# Mutating an antibody Fv against NAD(P)H-dependent oxidoreductase subunit E

Target, NAD(P)H-dependent oxidoreductase subunit E: MESNENDIGDILTCHKKRRESLIPILQKIQDKLGYITRGTVSEVAEYLNISESEVFGVASFYTGIHLTPRGEYSVKVCEGTACHVRAGERILDEVERKLGIKHDEITRDGKFSLERVACFGSCALAPVMVVNKDVYGHMTVSRVVEILRKYR

Starting Fv, numbered sequentially along its heavy (H:) and light (L:) chains: VH: EVQLLESGGGVVQPGGSLRLSCAASGFTFSNYDMNWVRQAPGRGLEWVSAISYNGGYTYYADSVKGRFTISRDNSKNTLYLQMNSLRAEDTAVYYCAKESYSRLGNNYVYLIAYWGQGTLVTVSS VL: DIVMTQSPLSLPVTPGEPASISCRSSQSLVLISGNNGLDWYLQKPGQSPQLLIYLASNRFSGVPDRFSGSGSGTDFTLKISRVEAEDVGVYYCMQSDQRPYTFGQGTRLEIK

Backbone model:
């Protein structure tokens, strides 16, 4: 790398030390790193002399700013309600195994990110896996690979 | 400029312990996964361990699982490797290696791209 | 663990001529996305490893275009179209498909 892609200092110093710089800074950081990390929140908060809670609050409010790793395809697995907890756990385990990552991680090639999510509010569809906006109910272990292969 | 400086290597008897440190600078340490990779004298590379950016996940090669513990202190920009129950086959130069993100199309790809100069660990009988 | 096997282990080359290094994995490195989790590194004498190729065929920043990678599944090749003196060192393939990541045993490229 001819430049230090991992340093956000250059991004910070290109913006005035004012609260109005918060969103532009976060957008530039995300363009460089793919999402806003906890360490990045601390650096931005210190640079702008505002609280980390304020940075988190603004970042979580804006739809286009991400606080977790993002793949091209976001896989979400419902942990289930009490009535389906074990089934949801088996689906999550299979997705982790087939993608080679743990939840809250992104695949090596940036194609998939994986999240555990709270129940979608209905046992009728459980276990549920969501890929971006596509909802797959009544999930079984055997369906995981079949579904994920559709996302290229 | 990314800089990784390993320390804590030395000579130790079999069964002994050492703690390696890797001081990081020139980048926001808490944003990146980190790795340890070792190279026995005159031999090839062996991946040893990795830790996620926030410390939430750790990974180990089978050859060191149960004996080595990877950790990080993001407030001190330092990566650690606690090595217990050392064996002769653990003799190697230990490299600290930083993952980097690179854009490929619309994705960010994770690469083990930046390596320190290494620290020598010798386990002598 | 995925076993990575390189050949040849020693590769003397006349400057200006091409070189080719093979890497074979004990199981497919094709990710669900269709990409291949295979990277190539060069370790020059006295230096730390440096990344050359990632995901089988993509050159890392600053790597000369005389280096190219190809292959899919279990069989991968690194090619150097015209070897230069500064290309001397040990070349490693590494699978990054799943942890634990594993390296090939290395190919020593030397000028003859």
């Amino acid at each position: 790398m001819e430049s230090n892609e991992n340093d956000i200092g250059d991004i910070l110093t290109c913006h005035k030390k004012r609260r109005e710089s918060l969103i532009p800074i976060l957008q530039k950081i995300q363009d460089k790193l793919g999402y806003i990390t906890r360490g990045t929140v601390s650096e931005v908060a210190e640079y702008l002399n505002i609280s980390e809670s304020e940075v988190f609050g603004v970042a979580s409010f804006y739809t286009g700013i991400h606080l977790t790793p993002r793949g091209e395809y976001s896989v979400k697995v419902c942990e289930g309600t009490a009535c389906h907890v074990r089934a949801g756990e088996r689906i999550l385990d299979e997705v982790e195994r087939k993608l080679g990552i743990k939840h809250d991680e992104i695949t090596r090639d940036g194609k998939f990110s994986l999240e555990r999510v709270a129940c979608f509010g209905s046992c009728a569809l459980a276990p549920v896996m969501v890929v971006n906006k596509d909802v797959y109910g009544h999930m079984t272990v055997s369906r995981v690979v079949e579904i994920l292969r559709k996302y290229r | 400029e990314v800089q990784l400086l390993e320390s804590g290597g030395g000579v130790v008897q079999p069964g002994g312990s050492l703690r390696l440190s890797c001081a990081a600078s020139g980048f926001t340490f808490s944003n990146y996964d980190m790795n340890w990779v070792r190279q026995a004298p005159g031999r090839g590379l062996e991946w040893v361990s990795a830790i996620s950016y926030n410390g939430g996940y750790t990974y180990y090669a089978d050859s060191v699982k149960g004996r080595f513990t990877i950790s990080r202190d993001n407030s001190k920009n330092t990566l650690y490797l606690q090595m217990n129950s050392l064996r002769a086959e653990d003799t190697a130069v230990y490299y600290c290696a930083k993952e980097s993100y690179s854009r490929l199309g619309n994705n960010y790809v994770y690469l083990i791209a930046y390596w320190g100069q290494g620290t020598l660990v010798t386990v002598s009988s | 663990d995925i076993v990575m096997t390189q050949s040849p282990l020693s590769l003397p080359v006349t400057p200006g001529e091409p070189a080719s290094i093979s890497c074979r994995s004990s199981q497919s490195l094709v990710l669900i996305s269709g990409n291949n989790g295979l990277d190539w590194y060069l370790q020059k004498p006295g230096q730390s490893p440096q990344l050359l190729i990632y995901l089988a065929s993509n050159r890392f920043s600053g790597v000369p275009d005389r280096f190219s990678g190809s292959g899919s599944g279990t069989d991968f090749t690194l090619k150097i179209s015209r070897v230069e003196a500064e290309d001397v060192g040990v070349y490693y393939c590494m699978q990054s498909d799943q942890r634990p990541y594993t390296f090939g045993q290395g190919t020593r490229l030397e000028i003859k």

All structures and binding effects described here were computed, and none was measured experimentally.

## Step 1: H:N31D + H:Y110R

H:N31D in CDR-H1 and H:Y110R in CDR-H3 together came out ahead of the starting Fv in the prediction. H:Asn31 had rested against target Thr37 (target residues carry no prefix). H:Asp31 also reached Arg38 and hydrogen-bonded to the backbone of Arg38 and Gly39, plausibly because aspartate suits the exposed amides at the start of a helix.

H:Arg110 kept the tyrosine's contact with Ile106 and its backbone pairing with Arg108, adding a hydrogen bond to the Ile106 backbone. Either mutation could have outweighed the loss of a bond between H:Asn107 and Glu72. This variant became the template, the design on which further mutations were made.

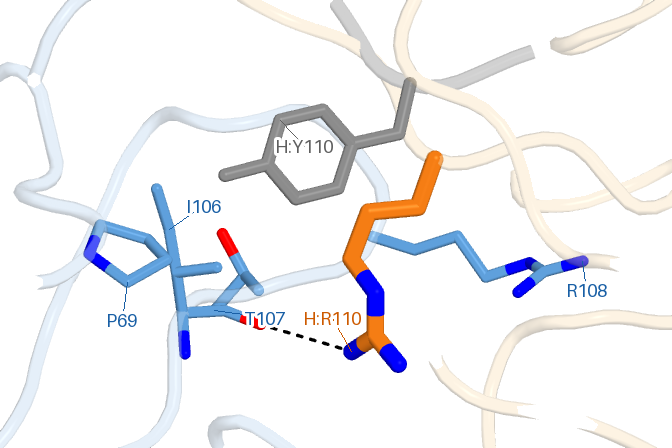
H:Y110R beside Ile106, Thr107 and Arg108, with the old side chain gray, the new one orange and target residues blue. These views use one predicted model apiece and draw its polar contacts as dashes; only those that persist from model to model count as bonds in the text.

## Step 2: H:Y108H + L:S33R

With H:Y108H in CDR-H3 and L:S33R in CDR-L1, predicted affinity was far lower, and the template was kept. H:Tyr108 had touched Leu33 and Gly34 and bonded to the Lys32 backbone, while L:Ser33 had hydrogen-bonded to Asp109 beside Lys111. The variant could not be placed reliably, so crowding by the long arginine remained only a possibility.

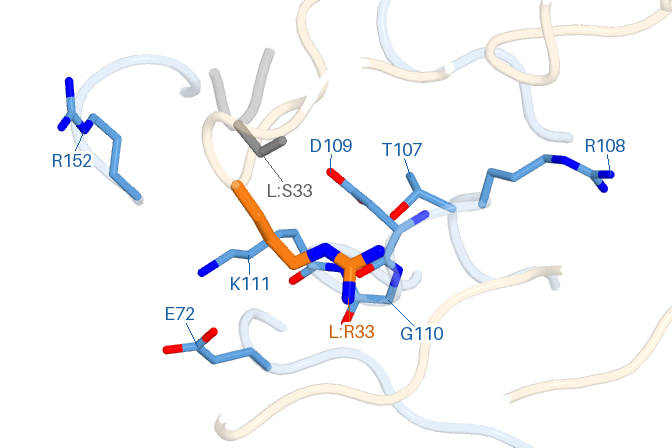
L:S33R overlaid on the template's pose, near Asp109, Lys111 and Arg152.

## Step 3: H:N107D + L:S33I

Pairing H:N107D in CDR-H3 with L:S33I was expected to reduce affinity greatly, and both were dropped. No dependable pose emerged. Isoleucine lacked the hydroxyl that L:Ser33 had offered Asp109, and replacing H:Asn107, which lay against Gly110, may have brought a negative charge too near Glu72 and Asp109.

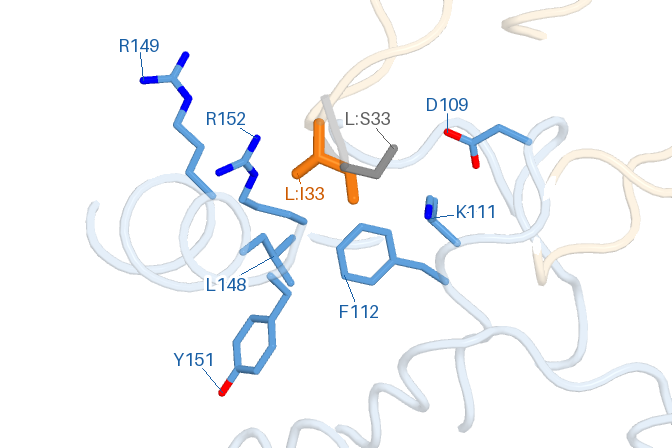
L:S33I with Asp109, Lys111 and Phe112.

## Step 4: H:N107Y + L:L31F

The Fv carrying H:N107Y and, in CDR-L1, L:L31F was predicted to bind more tightly. Where H:Asn107 had met only Gly110, the tyrosine also covered Glu72, Asp109 and Lys111. L:Phe31 retained the leucine's contact with Asp109 and extended to Arg108. The rings probably covered this target loop more fully, although their contributions were not separated. Both entered the template.

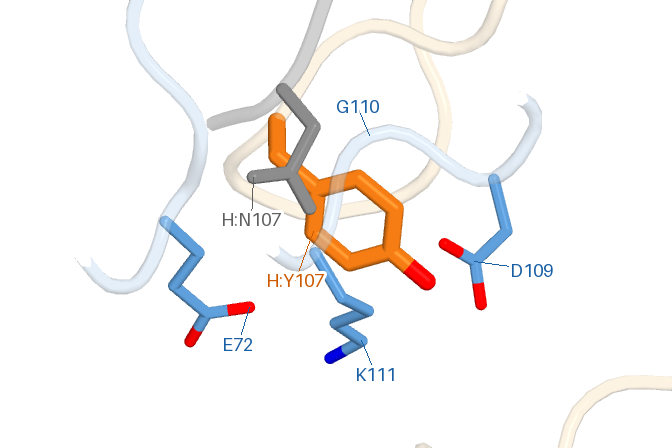
H:N107Y with Glu72, Asp109, Gly110 and Lys111.

## Step 5: H:Y108F + H:V109A

The adjacent CDR-H3 mutations H:Y108F + H:V109A came out far behind in the prediction and were set aside. In this template H:Tyr108 only grazed Lys32, Asp109 and Gly110, whereas H:Val109 sat against Asp109. Alanine may have left a gap or loosened the loop, but the variant's placement was too uncertain to tell.

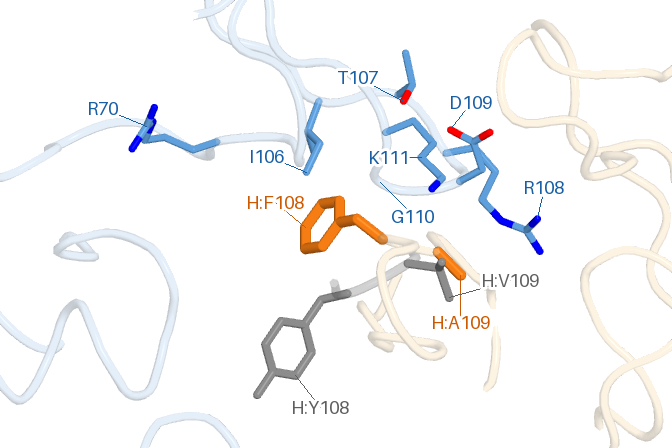
H:Y108F + H:V109A superimposed on the template's pose, near Arg108, Asp109 and Gly110.

## Step 6: H:T28L + H:R110E

Predicted affinity was much lower after H:T28L in CDR-H1 and the charge reversal H:R110E, so the template stood. H:Thr28 had hydrogen-bonded to Asn6, which a leucine side chain cannot do. H:Arg110 had lain along Ile106 and Arg108, where glutamate might have been repelled by nearby Glu105 and Asp109. No trustworthy structure was available to check either idea.

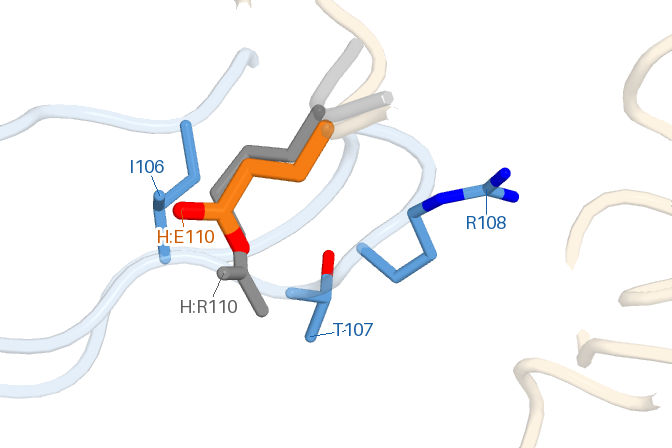
H:R110E laid onto the template's pose, with Ile106, Thr107 and Arg108.

## Step 7: H:Y107Q + H:V109Y

The H:Y107Q + H:V109Y variant was predicted to bind far more weakly and was discarded. Its binding mode was unresolved. Glutamine removed the ring that had spanned Glu72 and Asp109 through Lys111, and tyrosine may have been too bulky for the valine's place against Asp109.

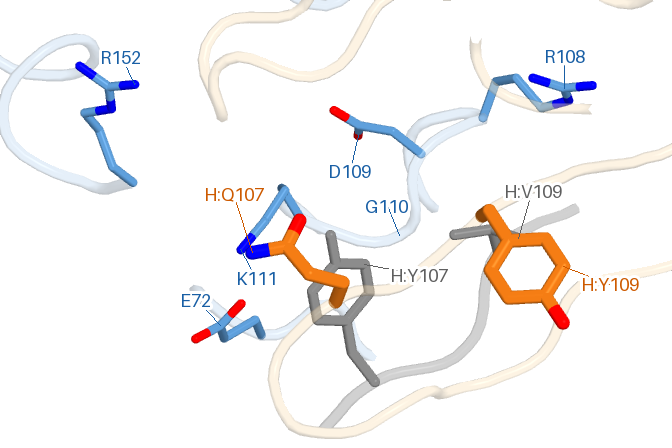
H:Y107Q + H:V109Y overlaid on the template's pose, near Glu72, Asp109 and Lys111.

## Step 8: L:S33D + L:L55I

Combining L:S33D with L:L55I in CDR-L2 was expected to reduce affinity sharply, leaving the template unchanged. Both original residues had contacted Asp109, the serine through a hydrogen bond. Repulsion between two aspartates was a plausible cause, but the complex could not be modelled with confidence, and isoleucine's different branching may also have mattered.

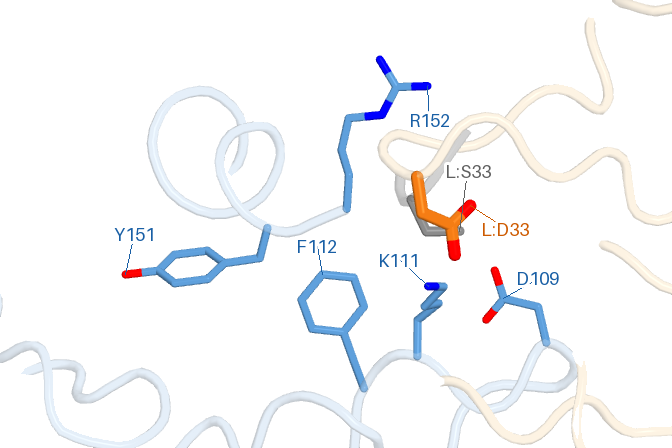
L:S33D superimposed on the template's pose, beside Asp109, Lys111 and Phe112.

## Step 9: H:T28F + H:R110Q

In the prediction, H:T28F + H:R110Q came out behind, and neither was retained. H:Phe28 exchanged the threonine's hydrogen bond to Asn6 for packing against Asn6, Gly39 and Glu43. H:Gln110 preserved the backbone bonds to Ile106 and Arg108 and added one to Thr107, but lost the arginine's packing. New bonds also linked H:Arg103 to Asp31 and L:Tyr101 to Arg108. These gains apparently did not repay the losses.

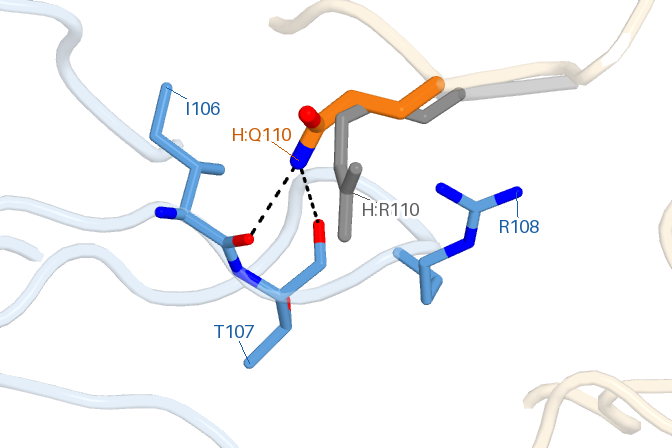
H:R110Q with Ile106, Thr107 and Arg108.

## Step 10: H:G26T + H:Y114V

H:G26T in CDR-H1 and H:Y114V in CDR-H3 gave a far lower predicted affinity and were abandoned. Neither position touched the target consistently before or after, so direct contacts did not explain the result. The Fv shifted on the target, perhaps because these residues had supported the shapes of their loops.

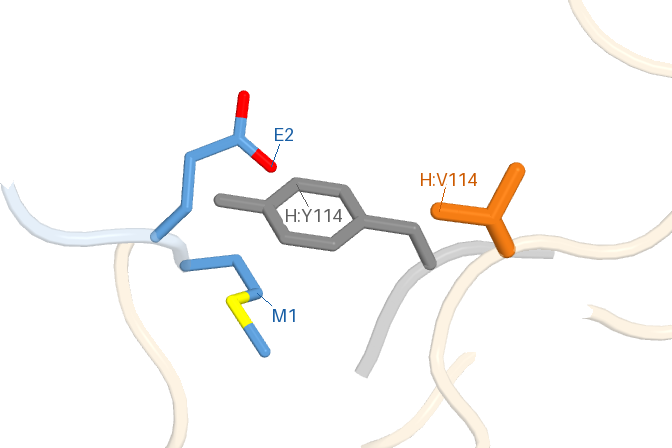
H:Y114V with Met1 and Glu2.

## Step 11: H:Y32L + H:Y107P

With H:Y32L in CDR-H1 alongside H:Y107P, the Fv was predicted to bind much more weakly, and the template remained. H:Tyr32 had both touched and hydrogen-bonded to Glu5 and Asn6, and H:Tyr107 had covered the patch around Gly110. No reliable pose was found. Losing both rings probably contributed, and proline may have distorted CDR-H3.

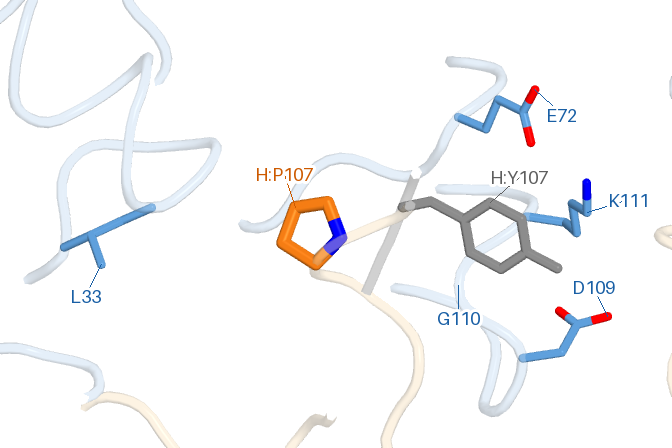
H:Y107P laid onto the template's pose, near Glu72, Gly110 and Lys111.

## Step 12: H:Y57F + L:D39G

H:Y57F in CDR-H2 and L:D39G in CDR-L1 were together expected to reduce affinity greatly and were not adopted. H:Tyr57 had leaned on Lys102 and hydrogen-bonded to His103, while L:Asp39 had formed a salt bridge with Arg108. Removing either the hydroxyl or the carboxylate could have been costly, though the new contacts could not be established.

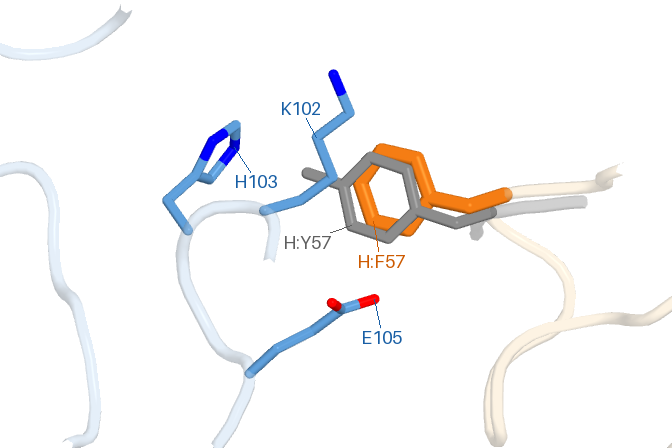
H:Y57F overlaid on the template's pose, with Lys102, His103 and Glu105.

## Step 13: H:S30D + H:Y32F

Predicted affinity was lower for the CDR-H1 pair H:S30D + H:Y32F, so the template was kept. Position H:30 only brushed Arg38 with either side chain. H:Phe32 lost the tyrosine's bonds to Glu5 and Asn6 and scarcely reached Asn6, suggesting that the hydroxyl had held the ring in place. Added packing between H:Asp31 and Arg38 evidently did not compensate.

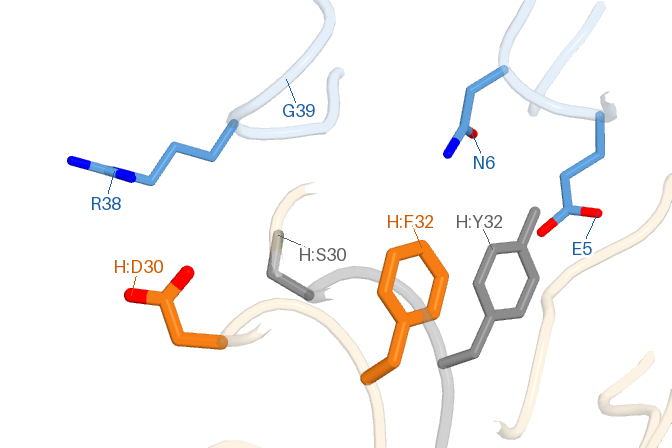
H:S30D + H:Y32F with Glu5, Asn6, Arg38 and Gly39.

## Step 14: H:Y108F + L:D97S

H:Y108F, now paired with L:D97S in CDR-L3, was expected to enhance affinity, and both joined the template. Unlike the loosely engaged tyrosine, H:Phe108 settled against Lys32, Leu33 and Gly34. H:Asp31 gained packing with Arg38, and L:Tyr101 a hydrogen bond to Arg108.

Position L:97 had no persistent target contact in either form, although removing its charge could have helped indirectly. The result pointed to H:V109A as the likelier liability in step 5, without isolating it.

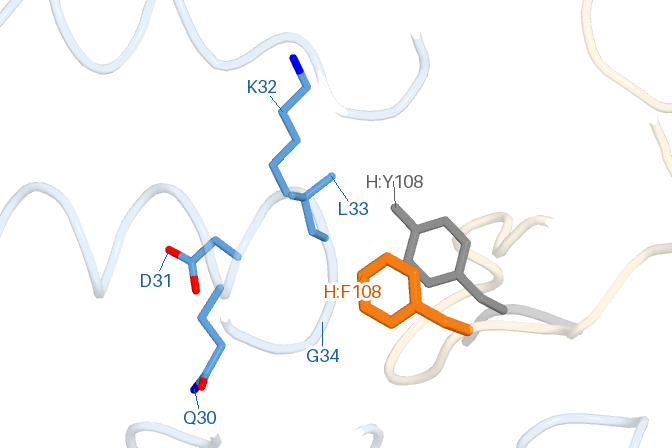
H:Y108F with Lys32, Leu33 and Gly34.

## Step 15: H:S30G + H:Y59F

H:S30G with H:Y59F in CDR-H2 came out behind the new template in the prediction and was dropped. Contact between H:30 and Arg38 stayed marginal. H:Tyr59 had hydrogen-bonded to Glu105, which phenylalanine hardly touched, making the missing hydroxyl a likely cause. Elsewhere, L:Ser96 lost its contact with Arg108, while the L:Ser33 backbone gained a bond to Arg152.

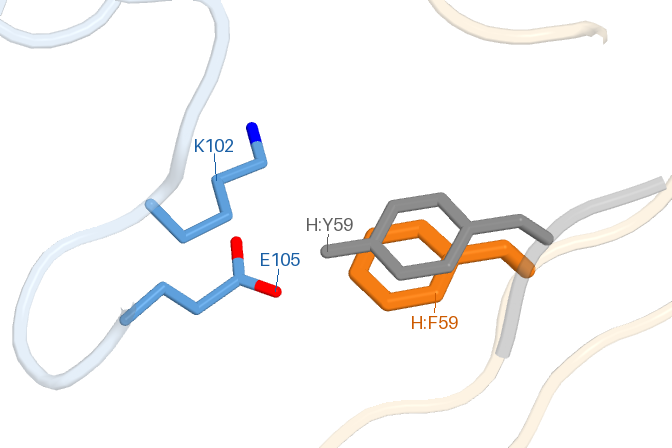
H:Y59F with Lys102 and Glu105.

## Step 16: H:Y107L + L:Y101D

The variant with H:Y107L and, in CDR-L3, L:Y101D was predicted to bind more weakly and was not kept. H:Leu107 still met Glu72 and Lys111 but no longer Gly110. L:Asp101 replaced the tyrosine's packing and hydrogen bond to Arg108 with a salt bridge, yet H:Glu99 lost its own bridge to that arginine, suggesting competition. H:Tyr32 also let go of Glu5. New contacts from H:Tyr101 to Ile106 and L:Ile32 to Val145 seemed insufficient to offset this.

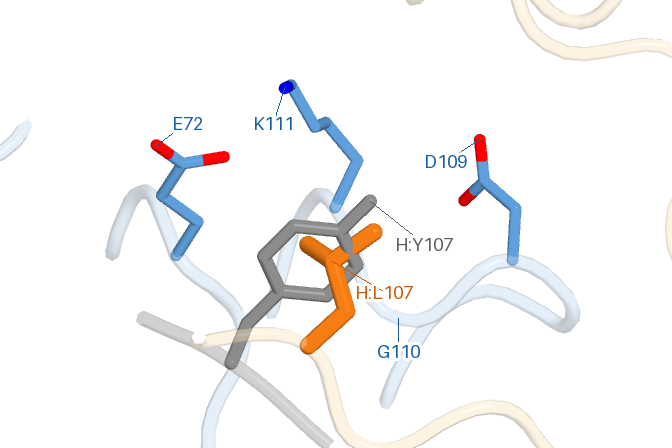
H:Y107L with Glu72, Asp109, Gly110 and Lys111.

## The final design and what the target favored

The best design was the step 14 template, carrying H:N31D + H:N107Y + H:Y108F + H:Y110R + L:L31F + L:D97S. It came out far ahead of the starting Fv in the prediction, with moderate confidence in its interface.

Final sequence: VH: EVQLLESGGGVVQPGGSLRLSCAASGFTFSDYDMNWVRQAPGRGLEWVSAISYNGGYTYYADSVKGRFTISRDNSKNTLYLQMNSLRAEDTAVYYCAKESYSRLGNYFVRLIAYWGQGTLVTVSS VL: DIVMTQSPLSLPVTPGEPASISCRSSQSLVFISGNNGLDWYLQKPGQSPQLLIYLASNRFSGVPDRFSGSGSGTDFTLKISRVEAEDVGVYYCMQSSQRPYTFGQGTRLEIK

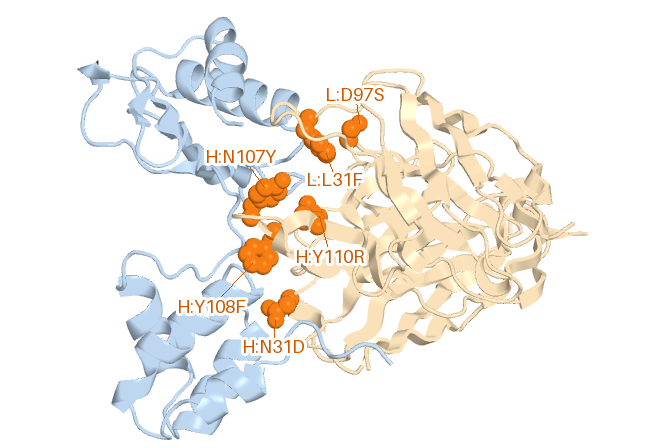
The final complex, with the target pale blue, the Fv pale orange and side chains that differ from the start as orange spheres.

The modelled interface centred on the target loop from Glu105 to Lys111. There the predictions favored aromatic rings at H:107, L:31 and L:101, arginine at H:110, valine at H:109 and a small hydrogen-bonding serine at L:33, with H:Glu99 as an acidic partner for Arg108. Around this core they favored aspartate at H:31 by Arg38 and Gly39, phenylalanine at H:108 together with serine at L:97, and hydroxyl-bearing tyrosines at H:32, H:57 and H:59.

Because mutations came in pairs, each preference remained an inference. On that basis, the predictions argued against bulky or acidic residues at L:33, added negative charge near Asp109, removal of hydroxyls that bonded to target side chains, and disturbance of possible supporting residues such as H:Gly26, H:Tyr114 and L:Asp39.